The binding site on DNA-directed RNA polymerase subunit epsilon from Bacillaceae poses a problem of mixed chemistry. Exposed tyrosines and a proline- and valine-bearing loop lie among glutamates, lysines and an arginine, so a binder must cover nonpolar surface while satisfying the charges beside it. All structures and outcomes here were computed by a predictive model, and real binding may differ.

Target: MVFKVYYQEDPKNVPVREHTQVIYVEGESEREVRDKIKDFPYNIEYVEAVTGAYYEYEKKNKEDFNVLELG

Starting nanobody: QVQLVESGGGLVQAGGSLRLSCAASGITSRILNSGWYRQAPGKERELVAGIYRFIPSTYYADSVKGRFTISRDNAKNTVYLQMNSLKPEDTAVYYCAALTFGPDEADYWGQGTQVTVSS

Residues are numbered sequentially along each chain, not by an antibody scheme. Each step altered the reference, meaning the best design so far.

## Step 1: Y52A

With Y52A applied, predicted binding fell sharply. Tyr52 in the binder's CDR2 had rested against target Pro15 and Glu45. The alanine variant could not be placed confidently, suggesting that the starting design relied on that ring.

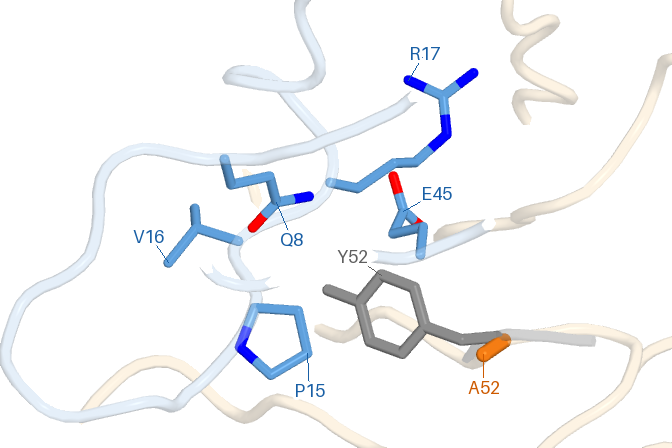
Y52A overlaid on the earlier pose, with the old side chain gray, the new one orange, and target residues including Pro15 and Glu45 blue. Dashes in these pictures mark polar contacts in a single prediction; the discussion ignores those that don't recur across predictions.

## Step 2: F54R and F101Y

Together, F54R and F101Y lowered predicted affinity. Binder Phe54 (CDR2) had packed against target Tyr46, and Phe101 (CDR3) against target Tyr6 and Tyr46. No reliable pose emerged, and neither substitution could be blamed individually.

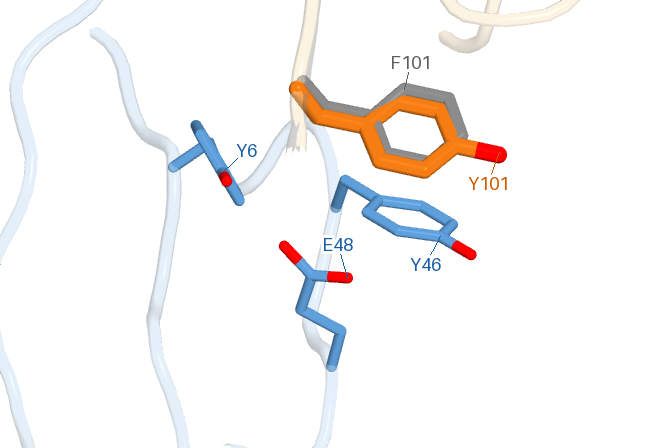
F101Y beside target Tyr6, Tyr46 and Glu48.

## Step 3: S34I and Y52A

S34I with Y52A yielded a binder expected to grip far less firmly. Ser34 in CDR1 had no steady target contact, and the variant's placement was uncertain. Adding isoleucine evidently did not make up for the missing Tyr52 ring.

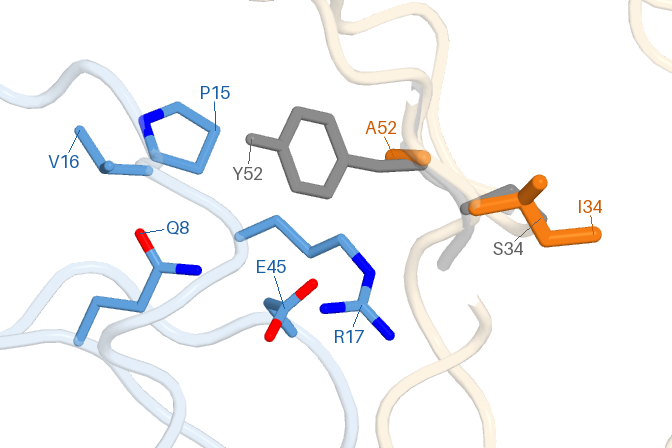
Y52A and S34I overlaid on the earlier pose, near target Pro15, Val16 and Glu45.

## Step 4: N33W and S34E

The N33W and S34E variant was predicted to perform far worse than the reference. Binder Asn33 (CDR1) had hydrogen-bonded to target Glu45. No dependable pose remained; tryptophan's bulk or a new negative charge near that glutamate could have been responsible.

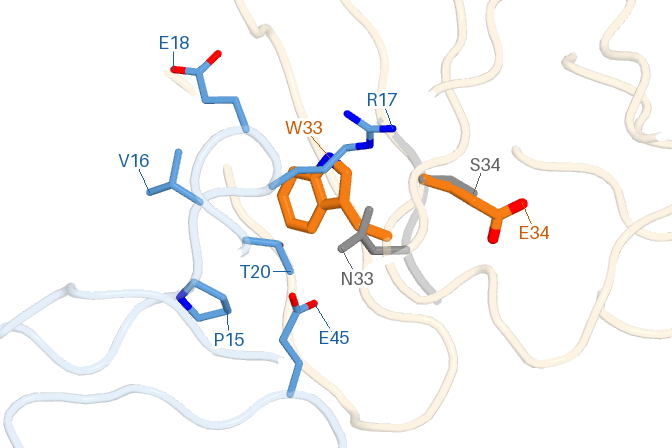
N33W and S34E overlaid on the earlier pose, near target Thr20 and Glu45.

## Step 5: G35H

When G35H was applied, modelled binding went down. Binder Gly35 in CDR1 had made no lasting target contact and the variant's pose was unresolved, so contacts did not explain the loss.

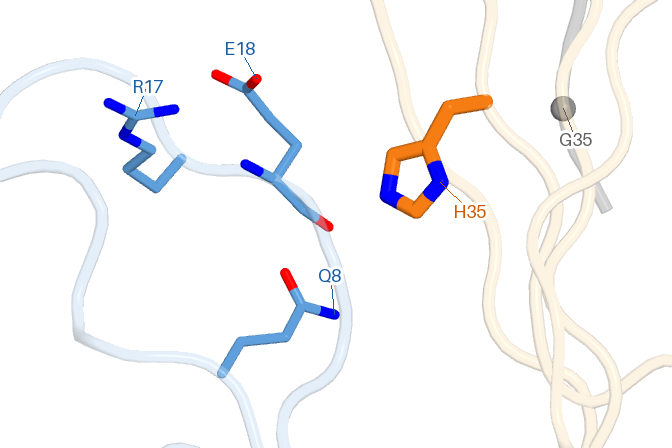
G35H near target Gln8, Arg17 and Glu18.

## Step 6: F54R

F54R alone lowered predicted affinity. It replaced the binder ring lying against target Tyr46 with a flexible, charged chain, and no trustworthy pose resulted. Aromatic packing probably suited this spot better, and this substitution could have accounted for the loss in step 2.

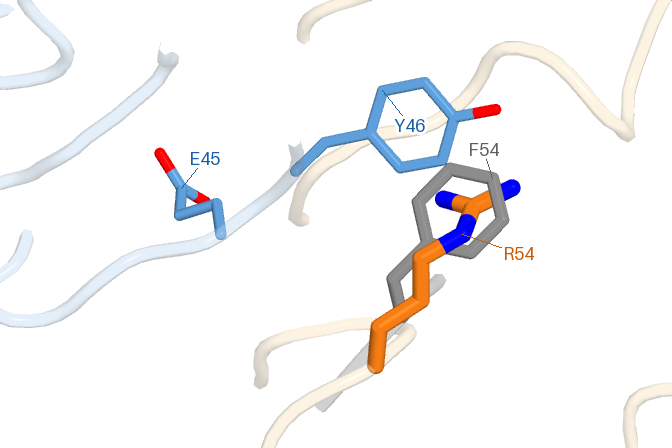
F54R beside target Glu45 and Tyr46.

## Step 7: Y52A and F101Y

Y52A with F101Y gave a binder predicted to grip more firmly, and it became the reference. Ala52 kept contact with target Pro15 but not Glu45, while Tyr101 preserved the packing against target Tyr6 and Tyr46. Binder Asn33 gained contact with target Val16, and framework Tyr37 packed against and hydrogen-bonded to target Glu18.

Since Y52A alone had fared badly, the added hydroxyl at 101 made the difference in the Ala52 background. Perhaps the pair let the binder settle differently; F101Y was never tried alone.

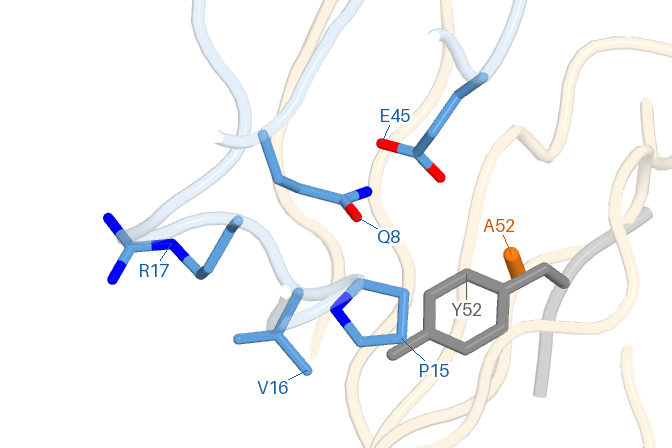
Y52A near target Pro15, Val16 and Glu45.

## Step 8: S34L and Y101N

In the model, the S34L and Y101N variant performed far worse and had no credible pose. Binder Ser34 had only grazed target Pro15 and Val16, whereas Tyr101 had covered target Tyr6 and Tyr46. Losing that ring was a plausible cause, though leucine may also have crowded the interface.

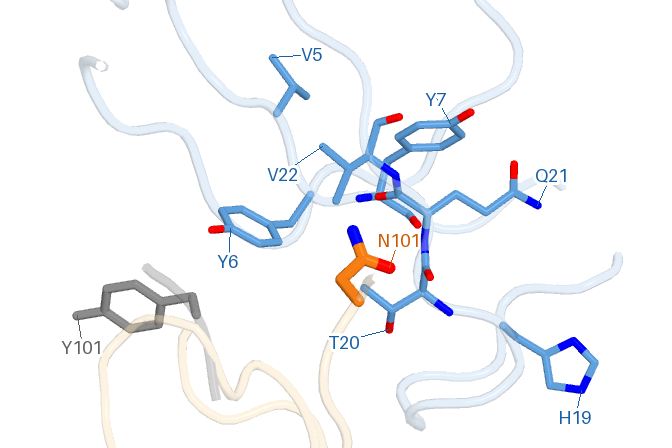
Y101N overlaid on the earlier pose, with target Tyr6, His19 and Thr20 among the residues drawn.

## Step 9: N33W and L99Y

With N33W and L99Y in place, predicted binding declined. Trp33 hydrogen-bonded to the backbone of target Pro15 and packed against Pro15 and Arg17, but lacked Asn33's bonds to target Thr20 and Glu45. Tyr99 in CDR3 lay against target Arg17 and Thr20, as leucine had.

Binder Tyr59 gained contact with target Val16, but Ile55 left target Ile44 and Gly102 lost its backbone bond to target Glu48. The larger rings may have displaced neighbouring loops.

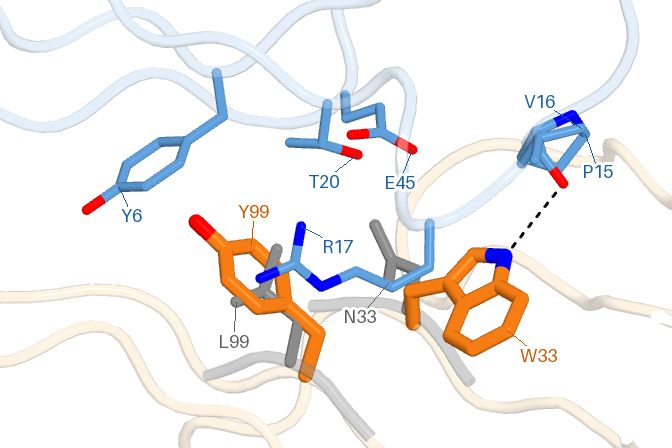
N33W and L99Y near target Pro15, Arg17, Thr20 and Glu45.

## Step 10: D104T

D104T lowered computed affinity steeply and left the pose in doubt. Binder Asp104 had no steady target contact, so the interface offered no explanation. It may have helped shape CDR3.

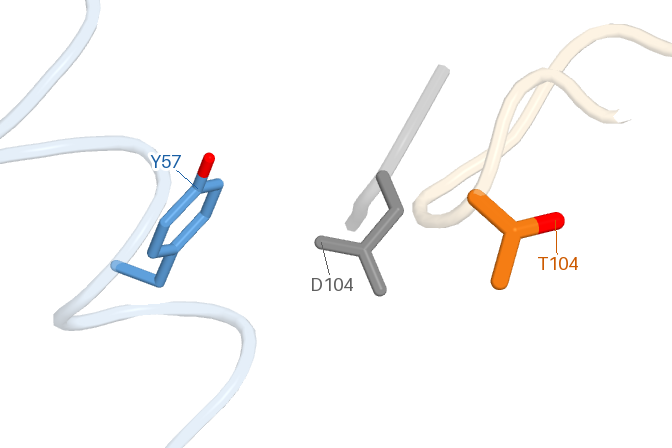
D104T near target Tyr57.

## Step 11: Y59G and A106T

Y59G with A106T yielded a firmer predicted grip, and both were carried forward. In CDR2, Tyr59 had packed against target Val14, whereas glycine merely brushed Val14 and Pro15. CDR3 position 106 made no steady contact before or after.

Framework Leu47 now reached target Val14, Tyr101 reached target Glu48, and binder Glu105 reached target Tyr6. Removing the ring may have allowed a closer fit, but neither substitution was tested separately.

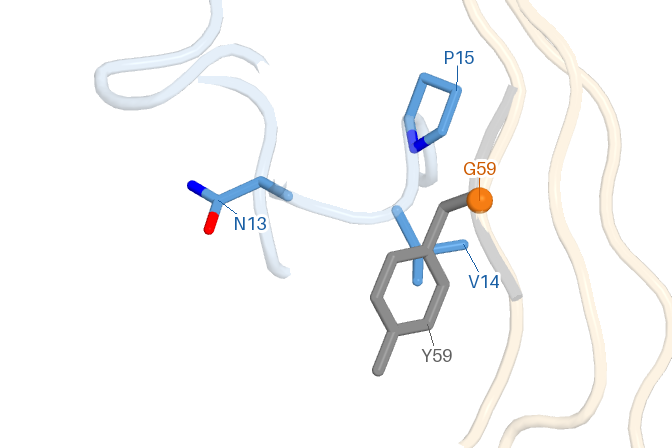
Y59G beside target Asn13, Val14 and Pro15.

## Step 12: I55E and T58S

The I55E and T58S variant was expected to perform worse than the reference. In CDR2, Ile55 had packed against target Ile44 and Glu45; glutamate kept the Glu45 contact and formed a salt bridge with target Arg34, but left Ile44. Binder position 58 still just skimmed target Pro15.

Hydrogen bonds from Tyr101 to target Tyr46 and from the Gly102 backbone to target Lys4 disappeared. The salt bridge apparently did not repay these losses.

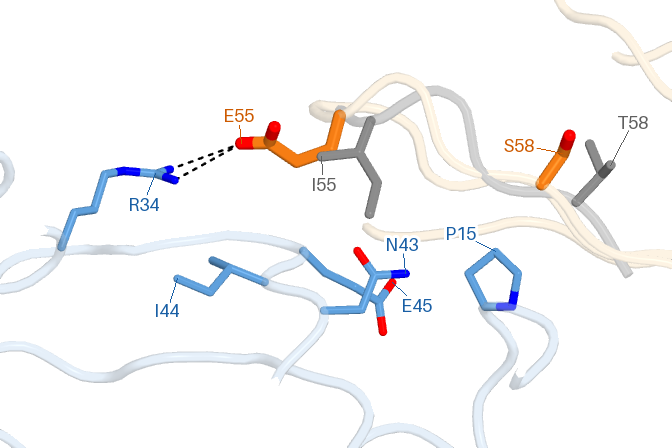
I55E and T58S near target Pro15, Arg34, Ile44 and Glu45.

## Step 13: N33Y and A52Y

When N33Y and A52Y were applied, predicted binding dropped sharply, with no convincing pose. Binder Asn33 had bonded to target Thr20 and Glu45, and both it and Ala52 had touched target Pro15. The added rings may have competed for room there.

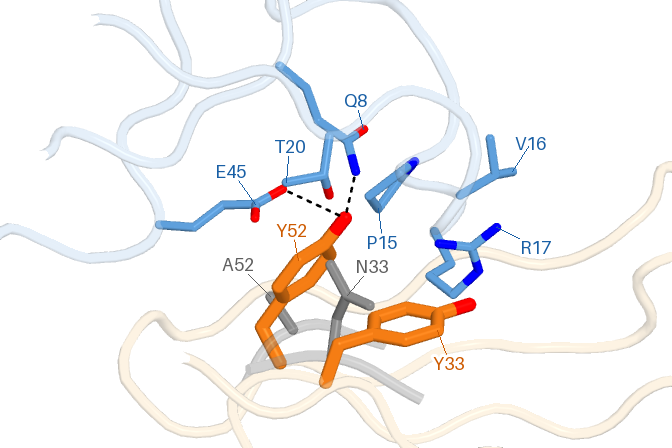
N33Y and A52Y around target Pro15, Thr20 and Glu45.

## Step 14: I55D

I55D greatly lowered predicted affinity. Isoleucine's packing gave way to glancing contacts with target Asn43, Ile44 and Glu45, and binder Tyr101 again lost its bond to target Tyr46. Aspartate probably supplied too little nonpolar surface and brought negative charge near Glu45, without the salt bridge that the longer glutamate had made.

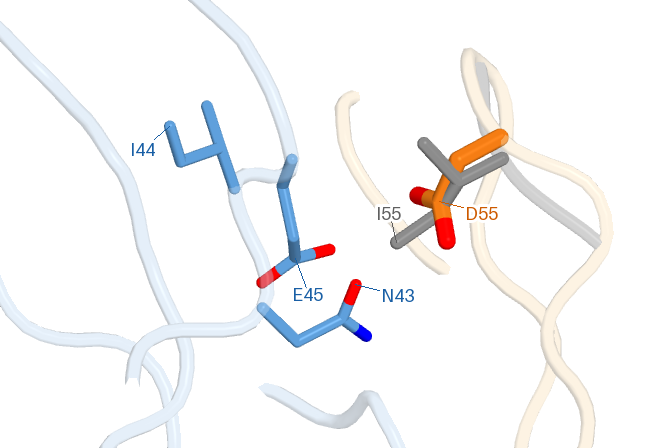
I55D beside target Asn43, Ile44 and Glu45.

## Step 15: L99G

L99G produced a binder modelled to grip more firmly, and it became the reference. Leu99 had packed against target Arg17 and Thr20; glycine only grazed Arg17. Binder Glu105 lost contact with target Tyr6, but Asn33 gained a hydrogen bond to the Arg17 backbone. Removing leucine may have let that target segment draw closer.

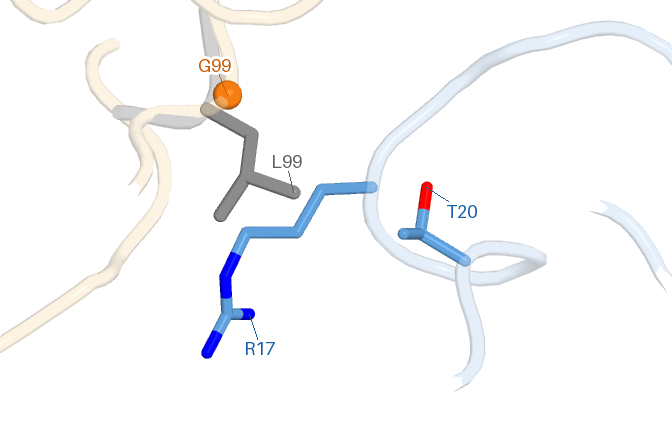
L99G near target Arg17 and Thr20.

## Step 16: N33R

The N33R variant was predicted to perform far worse. Arg33 made a salt bridge with target Glu45 and kept the bond to Thr20, but lacked asparagine's bond to the Arg17 backbone.

Although binder Ser57 gained a hydrogen bond to target Gln8, Tyr37 lost its packing on target Glu18, Glu105 lost its backbone bond to target Arg17, and Asp107 came near the like-charged Glu18. Arginine was probably too long for this space.

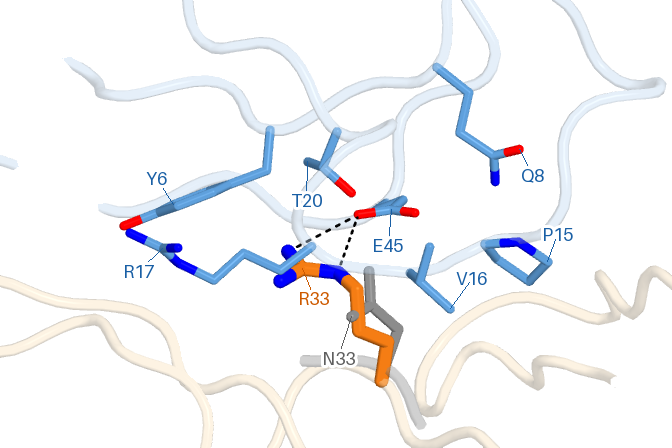
N33R among target Pro15, Val16, Arg17, Thr20 and Glu45.

## What the predictions favor

The best design came from step 15. It carried Y52A, Y59G, L99G, F101Y and A106T, had a confidently modelled interface, and was predicted to bind far better than the start.

Final nanobody: QVQLVESGGGLVQAGGSLRLSCAASGITSRILNSGWYRQAPGKERELVAGIARFIPSTGYADSVKGRFTISRDNAKNTVYLQMNSLKPEDTAVYYCAAGTYGPDETDYWGQGTQVTVSS

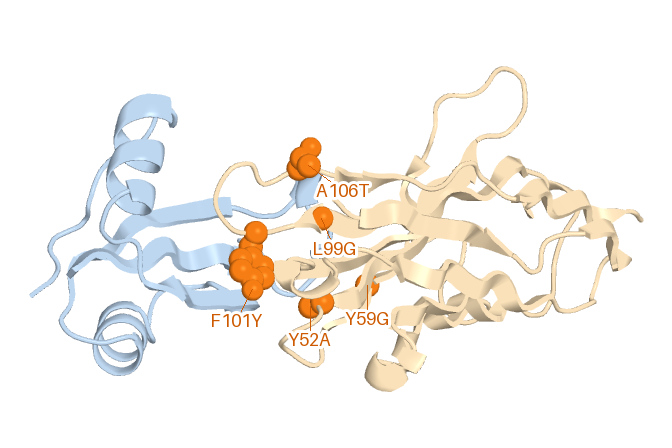
The final complex, with the target pale blue, the binder pale orange and the substituted side chains as orange spheres.

The predictions favored aromatic rings at binder positions 54 and 101 against target Tyr46, with Tyr101 also covering Tyr6, and nonpolar Ile55 against target Ile44. Position 33 suited a compact asparagine bonding to target Thr20, Glu45 and the Arg17 backbone. Small residues were favored at 99 and, in combination with other substitutions, at 52 and 59; Ala52 helped only alongside Tyr101.

Around this core, the model paired binder Glu105 with target Lys4 and Lys62, Asp107 with target Arg17, and Tyr37 with target Glu18, although those positions were never varied. Binder Asp104, which finally hydrogen-bonded to target Tyr57, appeared worth keeping. The predictions argued against bulk at binder positions 33 to 35, arginine at 54 and acids at 55, and against trading a close fit for a new salt bridge.